The target is the bacillithiol system redox-active protein YtxJ from an Acidobacteriaceae bacterium.

Target sequence: MFRWGRTEAQNVPELTTVQDYEALLSRDLAIVFKHSPACVGSWLAHATVSQFLKSQPETAVYLVCVRRHRDLSRHIADHTGVQHASPQVLVFRKGQVVKTASHDQITPELLASVRESV

Starting binder sequence: SEEERERERREREGERYLKKIMKKAKKRLKRYARKKGISFEKVLKAVEEHFKVLKQFYVDHPELMNPNSPEAREFVKLINKMIDKKLKKLN

The structures and binding effects described here, however plausible, are computed rather than measured.

## Step 1: Helices 2 and 3

What do H50Y, I79L, M82Q and K85R do to the starting binder?

The variant is expected to be a much weaker binder. Originally, the binder's His50 meets target Pro108, Ile79 grazes target Leu44, Met82 lies against target Leu44 and Thr107, and Lys85 forms a salt bridge with target Asp104. The variant cannot be placed reliably, and no single substitution can be blamed.

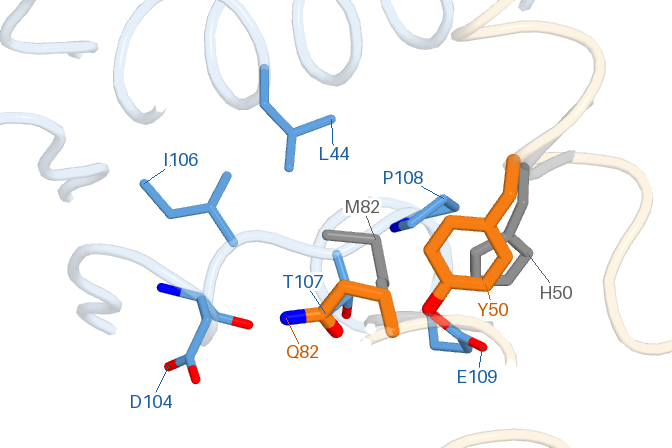
M82Q and H50Y are overlaid on the earlier pose near target Leu44, Thr107 and Pro108, with old side chains gray, new ones orange and target residues blue. In every panel, a dashed line is a polar contact in that particular model; the text goes by what most predictions agree on, which may be fewer bonds.

## Step 2: Mostly helix 2

How do K52R, V53A, Q56M and E74P fare together?

They score far below the starting design. Binder Lys52, Val53 and Gln56 cover the target helix from Ala47 to Gln51, while binder Glu74 touches target Val40. The new arrangement is uncertain, but alanine may leave a gap and proline may disrupt helix 3.

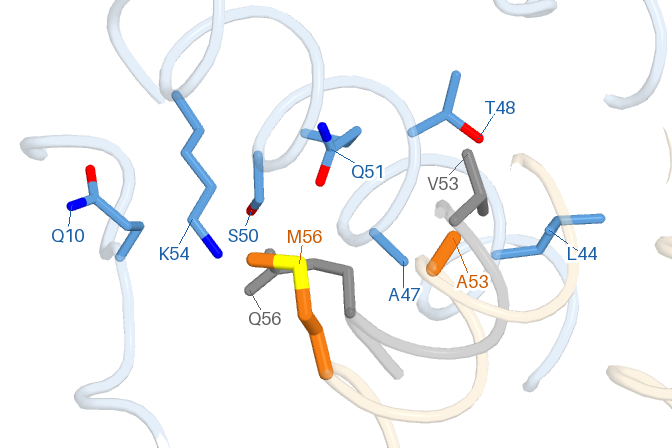
Q56M and V53A are overlaid on the earlier pose beside target Ala47, Thr48 and Ser50.

## Step 3: Position 78

What follows from L78Q in helix 3?

It is predicted to be strongly deleterious. Binder Leu78 rests against target Val40 and Leu44. No dependable pose emerges for the variant, though a polar amide probably suits this hydrophobic patch poorly.

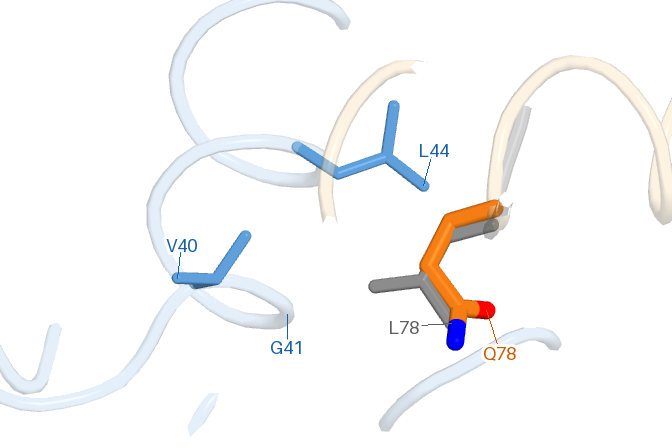
L78Q is overlaid on the earlier pose near target Val40 and Leu44.

## Step 4: Across the helices

Do K19H, K55G, E71M and K85R help or hurt?

The calculation strongly disfavors them. Binder Lys55 contacts target Trp4, which binder Lys19 only brushes; binder Glu71 and Lys85 meet target Val40 and Asp104, respectively. Glycine might loosen helix 2, but the new contacts are unresolved.

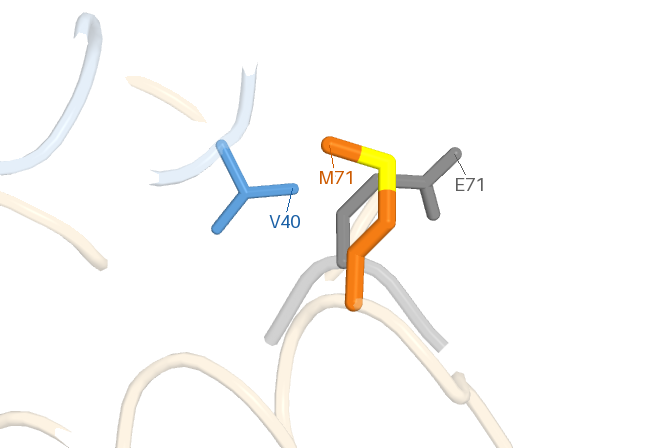
E71M appears beside target Val40.

## Step 5: Position 55

What about K55M alone?

The variant is much less likely to bind, by the model. Binder Lys55, in helix 2, lies against target Trp4. Methionine could plausibly do the same, and without a reliable new pose the contacts do not explain the loss.

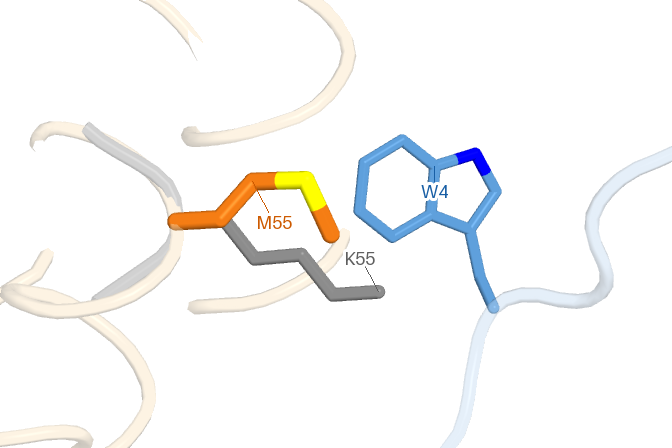
K55M is overlaid on the earlier pose beside target Trp4.

## Step 6: Serine at 82

How does M82S affect the design?

It scores far below the start, with no trustworthy placement. Serine may be too short to reach target Leu44 and Thr107, as binder Met82 does from helix 3.

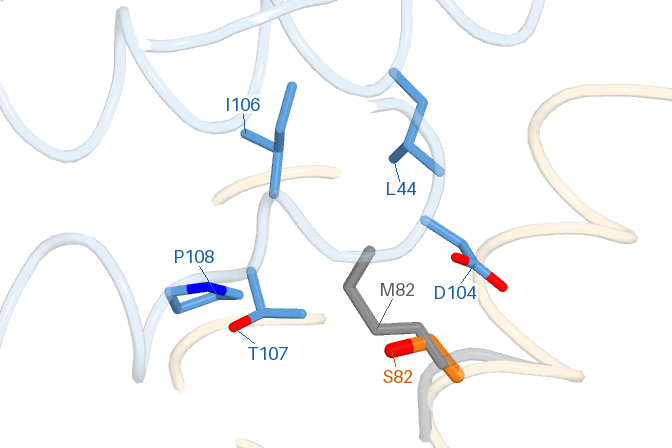
M82S is overlaid on the earlier pose near target Leu44 and Thr107.

## Step 7: Glutamine at 82

And M82Q by itself?

This is expected to be a much stronger binder and becomes the best design so far. Binder Gln82 gives up target Leu44, keeps target Thr107 and gains a hydrogen bond to the backbone of target Ile106. Elsewhere, binder Leu18 loses target Trp4.

Glutamine seems to combine the reach that serine lacks with a polar tip that methionine lacks. The loss in step 1 therefore points to the accompanying substitutions or to their combination with it.

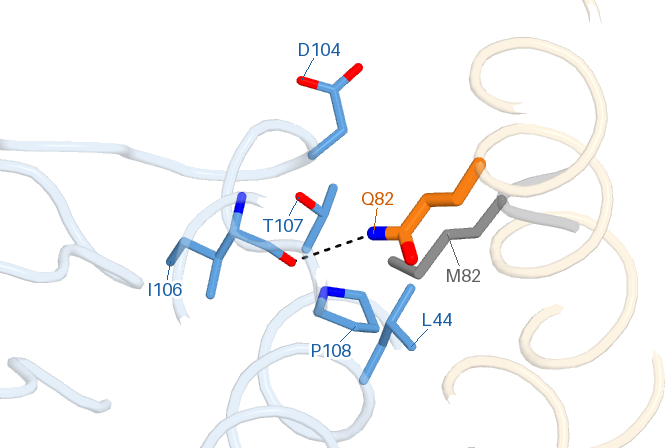
M82Q appears with target Leu44, Ile106 and Thr107.

## Step 8: The loop

With Gln82 carried forward, what does P62A do?

It is predicted to be deleterious. Binder Pro62, in the loop between helices 2 and 3, touches target Trp4, whereas alanine makes no lasting contact. The proline ring may supply both a surface for tryptophan and stiffness for the loop.

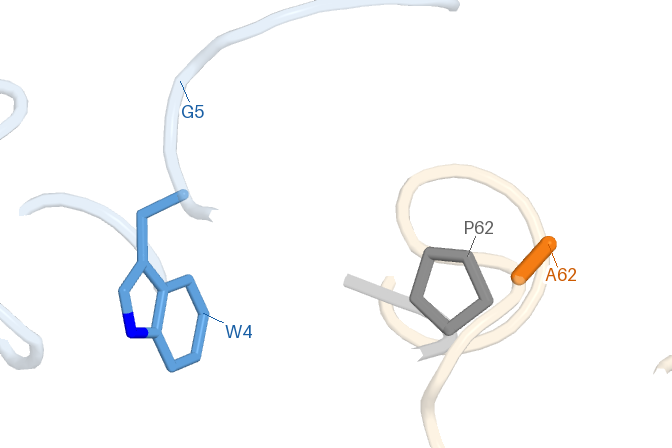
P62A appears near target Trp4 and Gly5.

## Step 9: Positions 52, 53, 75 and 86

How does the design respond to K52P, V53T, F75T and K86R?

It scores far below the best design so far. In a shifted pose, binder Pro52 only grazes target Gln51, Thr53 keeps target Ala47 but loses Thr48, and binder Thr75 keeps target Leu44 but loses Val40. Gains, including a salt bridge from binder Arg86 to target Glu109, apparently cannot offset a helical proline and reduced hydrophobic cover.

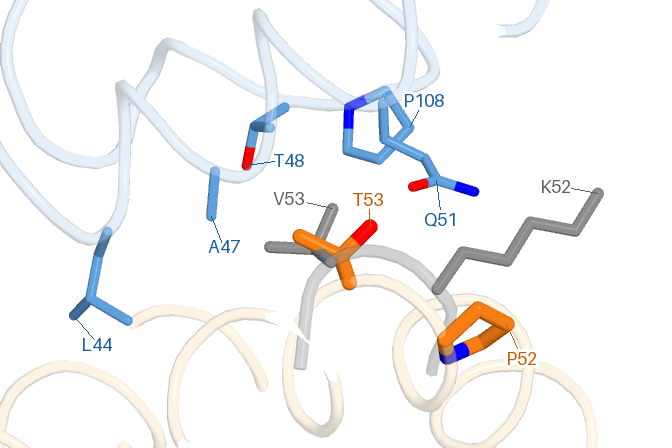
V53T and K52P appear near target Ala47, Thr48 and Gln51.

## Step 10: Position 86

What is the effect of K86H in helix 3?

The calculation strongly disfavors it. Binder Lys86 just reaches target Glu109, while histidine has no steady partner. The pose moves, shedding contacts with target Ser50 and Trp43. Positive charge here may matter more than the faint original contact suggests.

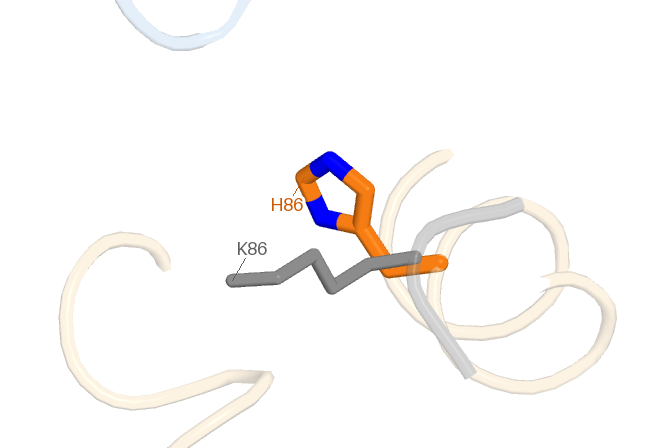
K86H is shown with the old binder overlaid on the new pose and no target residue close enough to draw.

## Step 11: Positions 11, 53, 57 and 82

What happens with E11Y, V53R, F57M and Q82K?

A much weaker binder is expected, and its position is uncertain. Beforehand, binder Glu11 touches target Trp4 and binder Phe57 touches target Trp43. Arginine may crowd target Ala47 and Thr48, and lysine may not reproduce glutamine's bond to target Ile106, but neither effect is isolated.

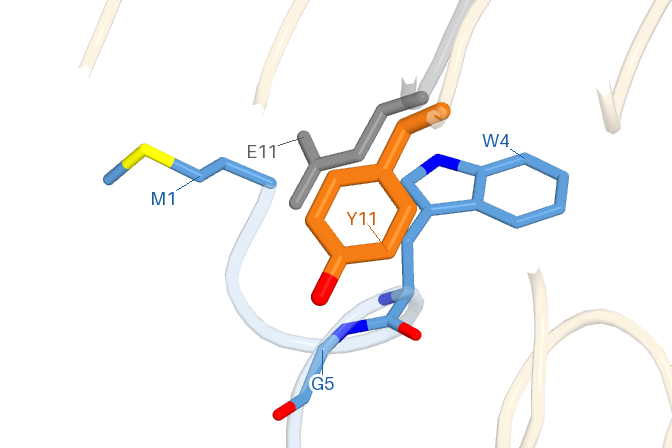
E11Y is overlaid on the earlier pose near target Met1, Trp4 and Gly5.

## Step 12: Positions 15, 49, 58 and 61

How do E15K, E49S, Y58A and H61N compare?

They are predicted to be neutral and are not kept. Binder positions 15 and 58 have no stable target contact before or after. Binder Ser49 and Asn61 preserve contact with target Pro108 and Trp43, respectively, which suggests some tolerance at these sites.

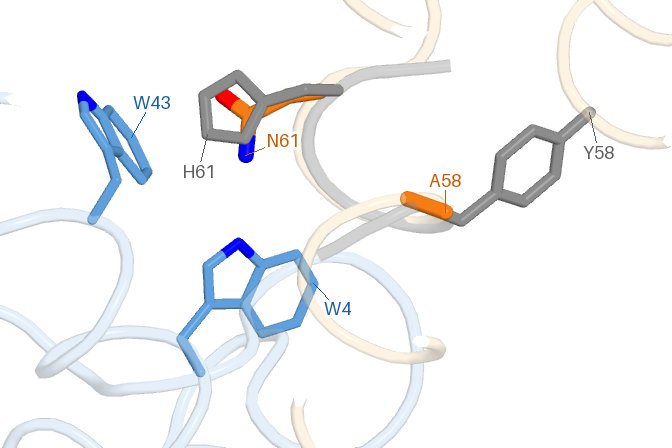
H61N and Y58A appear with target Trp4 and Trp43.

## Step 13: Positions 53, 56, 75 and 82

What comes of V53P, Q56K, F75L and Q82M?

By the model, binding becomes far less likely. The substitutions remove binder Gln56 and Gln82, which hydrogen-bond to target Lys54 and Ile106, and shrink the side chain covering target Val40 and Leu44. Proline may also distort helix 2 opposite target Ala47, although no reliable pose shows this.

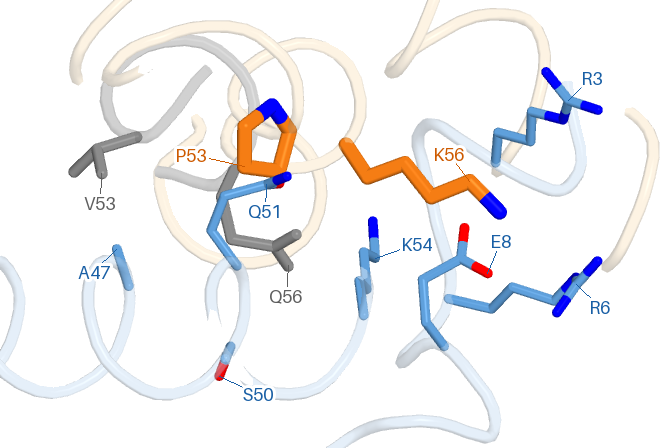
V53P and Q56K are overlaid on the earlier pose near target Ala47, Ser50 and Lys54.

## Step 14: Positions 15, 56, 58 and 64

Where do E15K, Q56Y, Y58M and L64V leave the design?

The calculation favors them, and all four are carried forward. Binder Tyr56 trades glutamine's hydrogen bond with target Lys54 for bonds to target Asn11 and Ser50, and lies against target Ala47, Ser50 and Gln51. Binder Val64 retains target Trp43, while binder Lys15 and Met58 lack steady contacts.

As the pose shifts, binder Phe57 and Phe75 reach target Ala47 and binder Lys86 forms a salt bridge with target Glu109, though binder His61 and Glu71 leave target Trp43. Tyrosine's ring and hydroxyl plausibly suit this partly polar surface, but the gain belongs to the group.

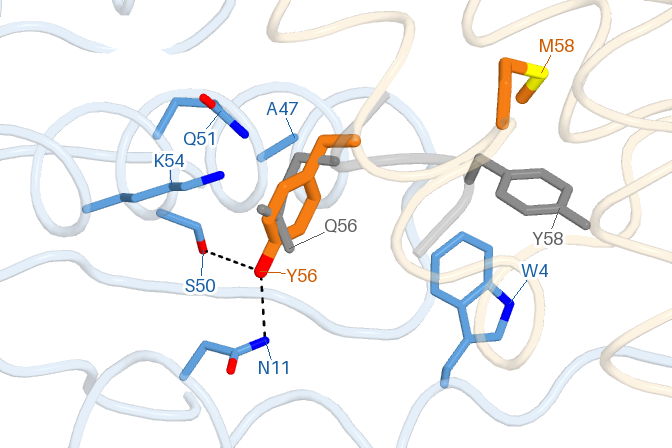
Q56Y and Y58M appear with target Trp4, Asn11, Ser50 and Gln51.

## Step 15: Positions 50, 56, 63 and 71

On this new background, what do H50N, Y56W, E63D and E71N do?

They are predicted to be strongly deleterious. Binder Trp56 covers the same target residues as tyrosine but loses the hydrogen bonds to Asn11 and Ser50. Binder Asn50 loses histidine's contact with target Pro108 and hydrogen bond to target Glu109. Binder Asp63 drops a faint contact with target Thr7, while Asn71 retains target Val40. The missing hydrogen bonds are a likely cause.

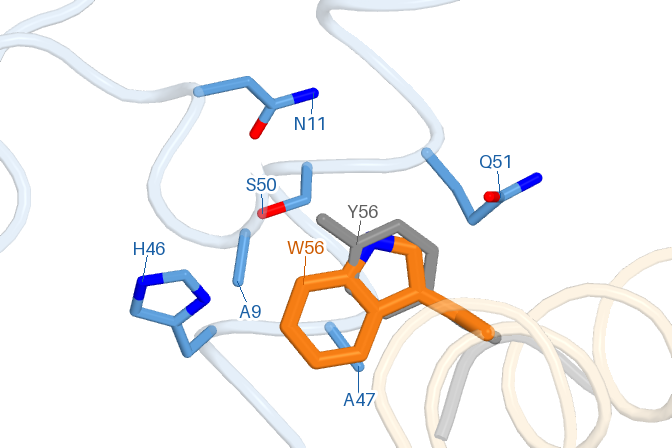
Y56W appears near target Asn11, Ala47 and Ser50.

## Step 16: Along helix 2

How do H50L, K52E, Y56R and D60E fare?

The variant scores far below the best design so far and cannot be positioned with confidence. Binder Lys52 and Asp60 have little or no target contact, so suspicion falls on replacing binder His50 and Tyr56, which both pack and hydrogen-bond.

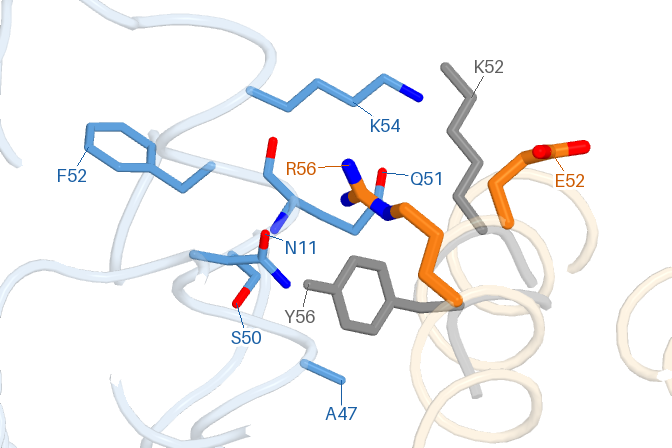
Y56R and K52E are overlaid on the earlier pose near target Asn11, Ser50 and Gln51.

## Step 17: Positions 15, 53, 56 and 64

What results from K15E, V53P, Y56K and V64L?

The result is expected to be a much weaker binder, with unresolved contacts. K15E and V64L restore earlier residues. The likelier causes are proline interrupting helix 2 opposite target Ala47 and Thr48, and lysine replacing the tyrosine bonded to target Asn11 and Ser50.

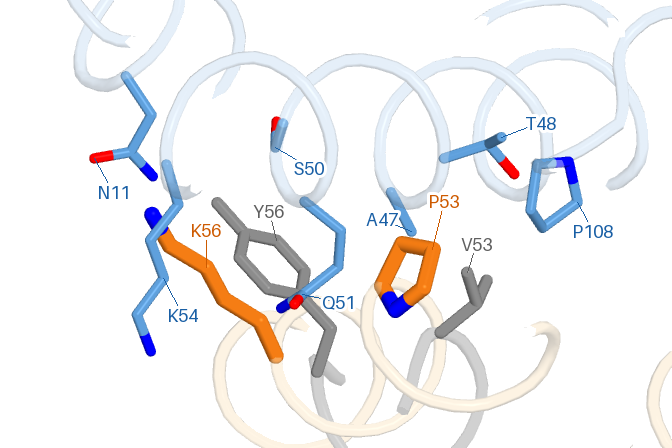
Y56K and V53P are overlaid on the earlier pose near target Asn11, Ala47 and Thr48.

## What the predictions favor

The best design overall comes from step 14. It carries E15K, Q56Y, Y58M, L64V and M82Q and scores far above the start, with a confidently predicted interface.

Final binder sequence: SEEERERERREREGKRYLKKIMKKAKKRLKRYARKKGISFEKVLKAVEEHFKVLKYFMVDHPEVMNPNSPEAREFVKLINKQIDKKLKKLN

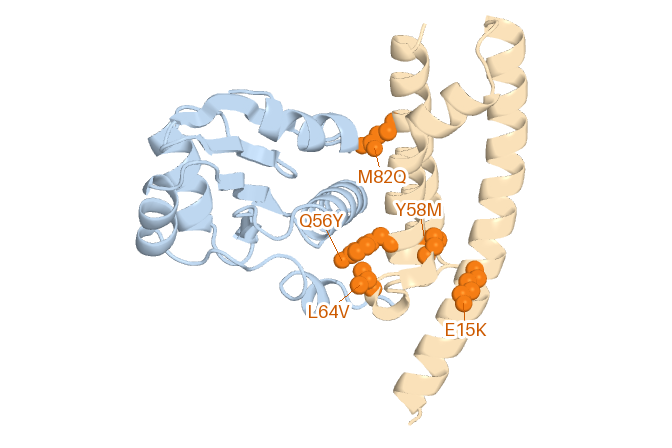
The final complex shows the target in pale blue, the binder in pale orange and the side chains that differ from the start as orange spheres.

The predictions favor a hydrophobic center, with binder Val53, Phe57, Val64, Phe75, Leu78 and Ile79 covering target Val40, Trp43, Leu44, Ala47 and Thr48.

Around it, they favor polar groups that reach specific partners. Binder Gln82, bonded to the backbone of target Ile106, has the clearest support because its benefit appears in isolation. Tyrosine at binder position 56, facing target Asn11 and Ser50, and histidine at binder position 50, facing target Pro108 and Glu109, are supported only by grouped substitutions. Binder Lys85 and Lys86 supply positive charge opposite target Asp104 and Glu109.

On the binder, the calculation disfavors glutamine at 78, serine at 82, histidine at 86, methionine at 55 and alanine at 62. Every combination that puts proline into an interface helix is also strongly disfavored.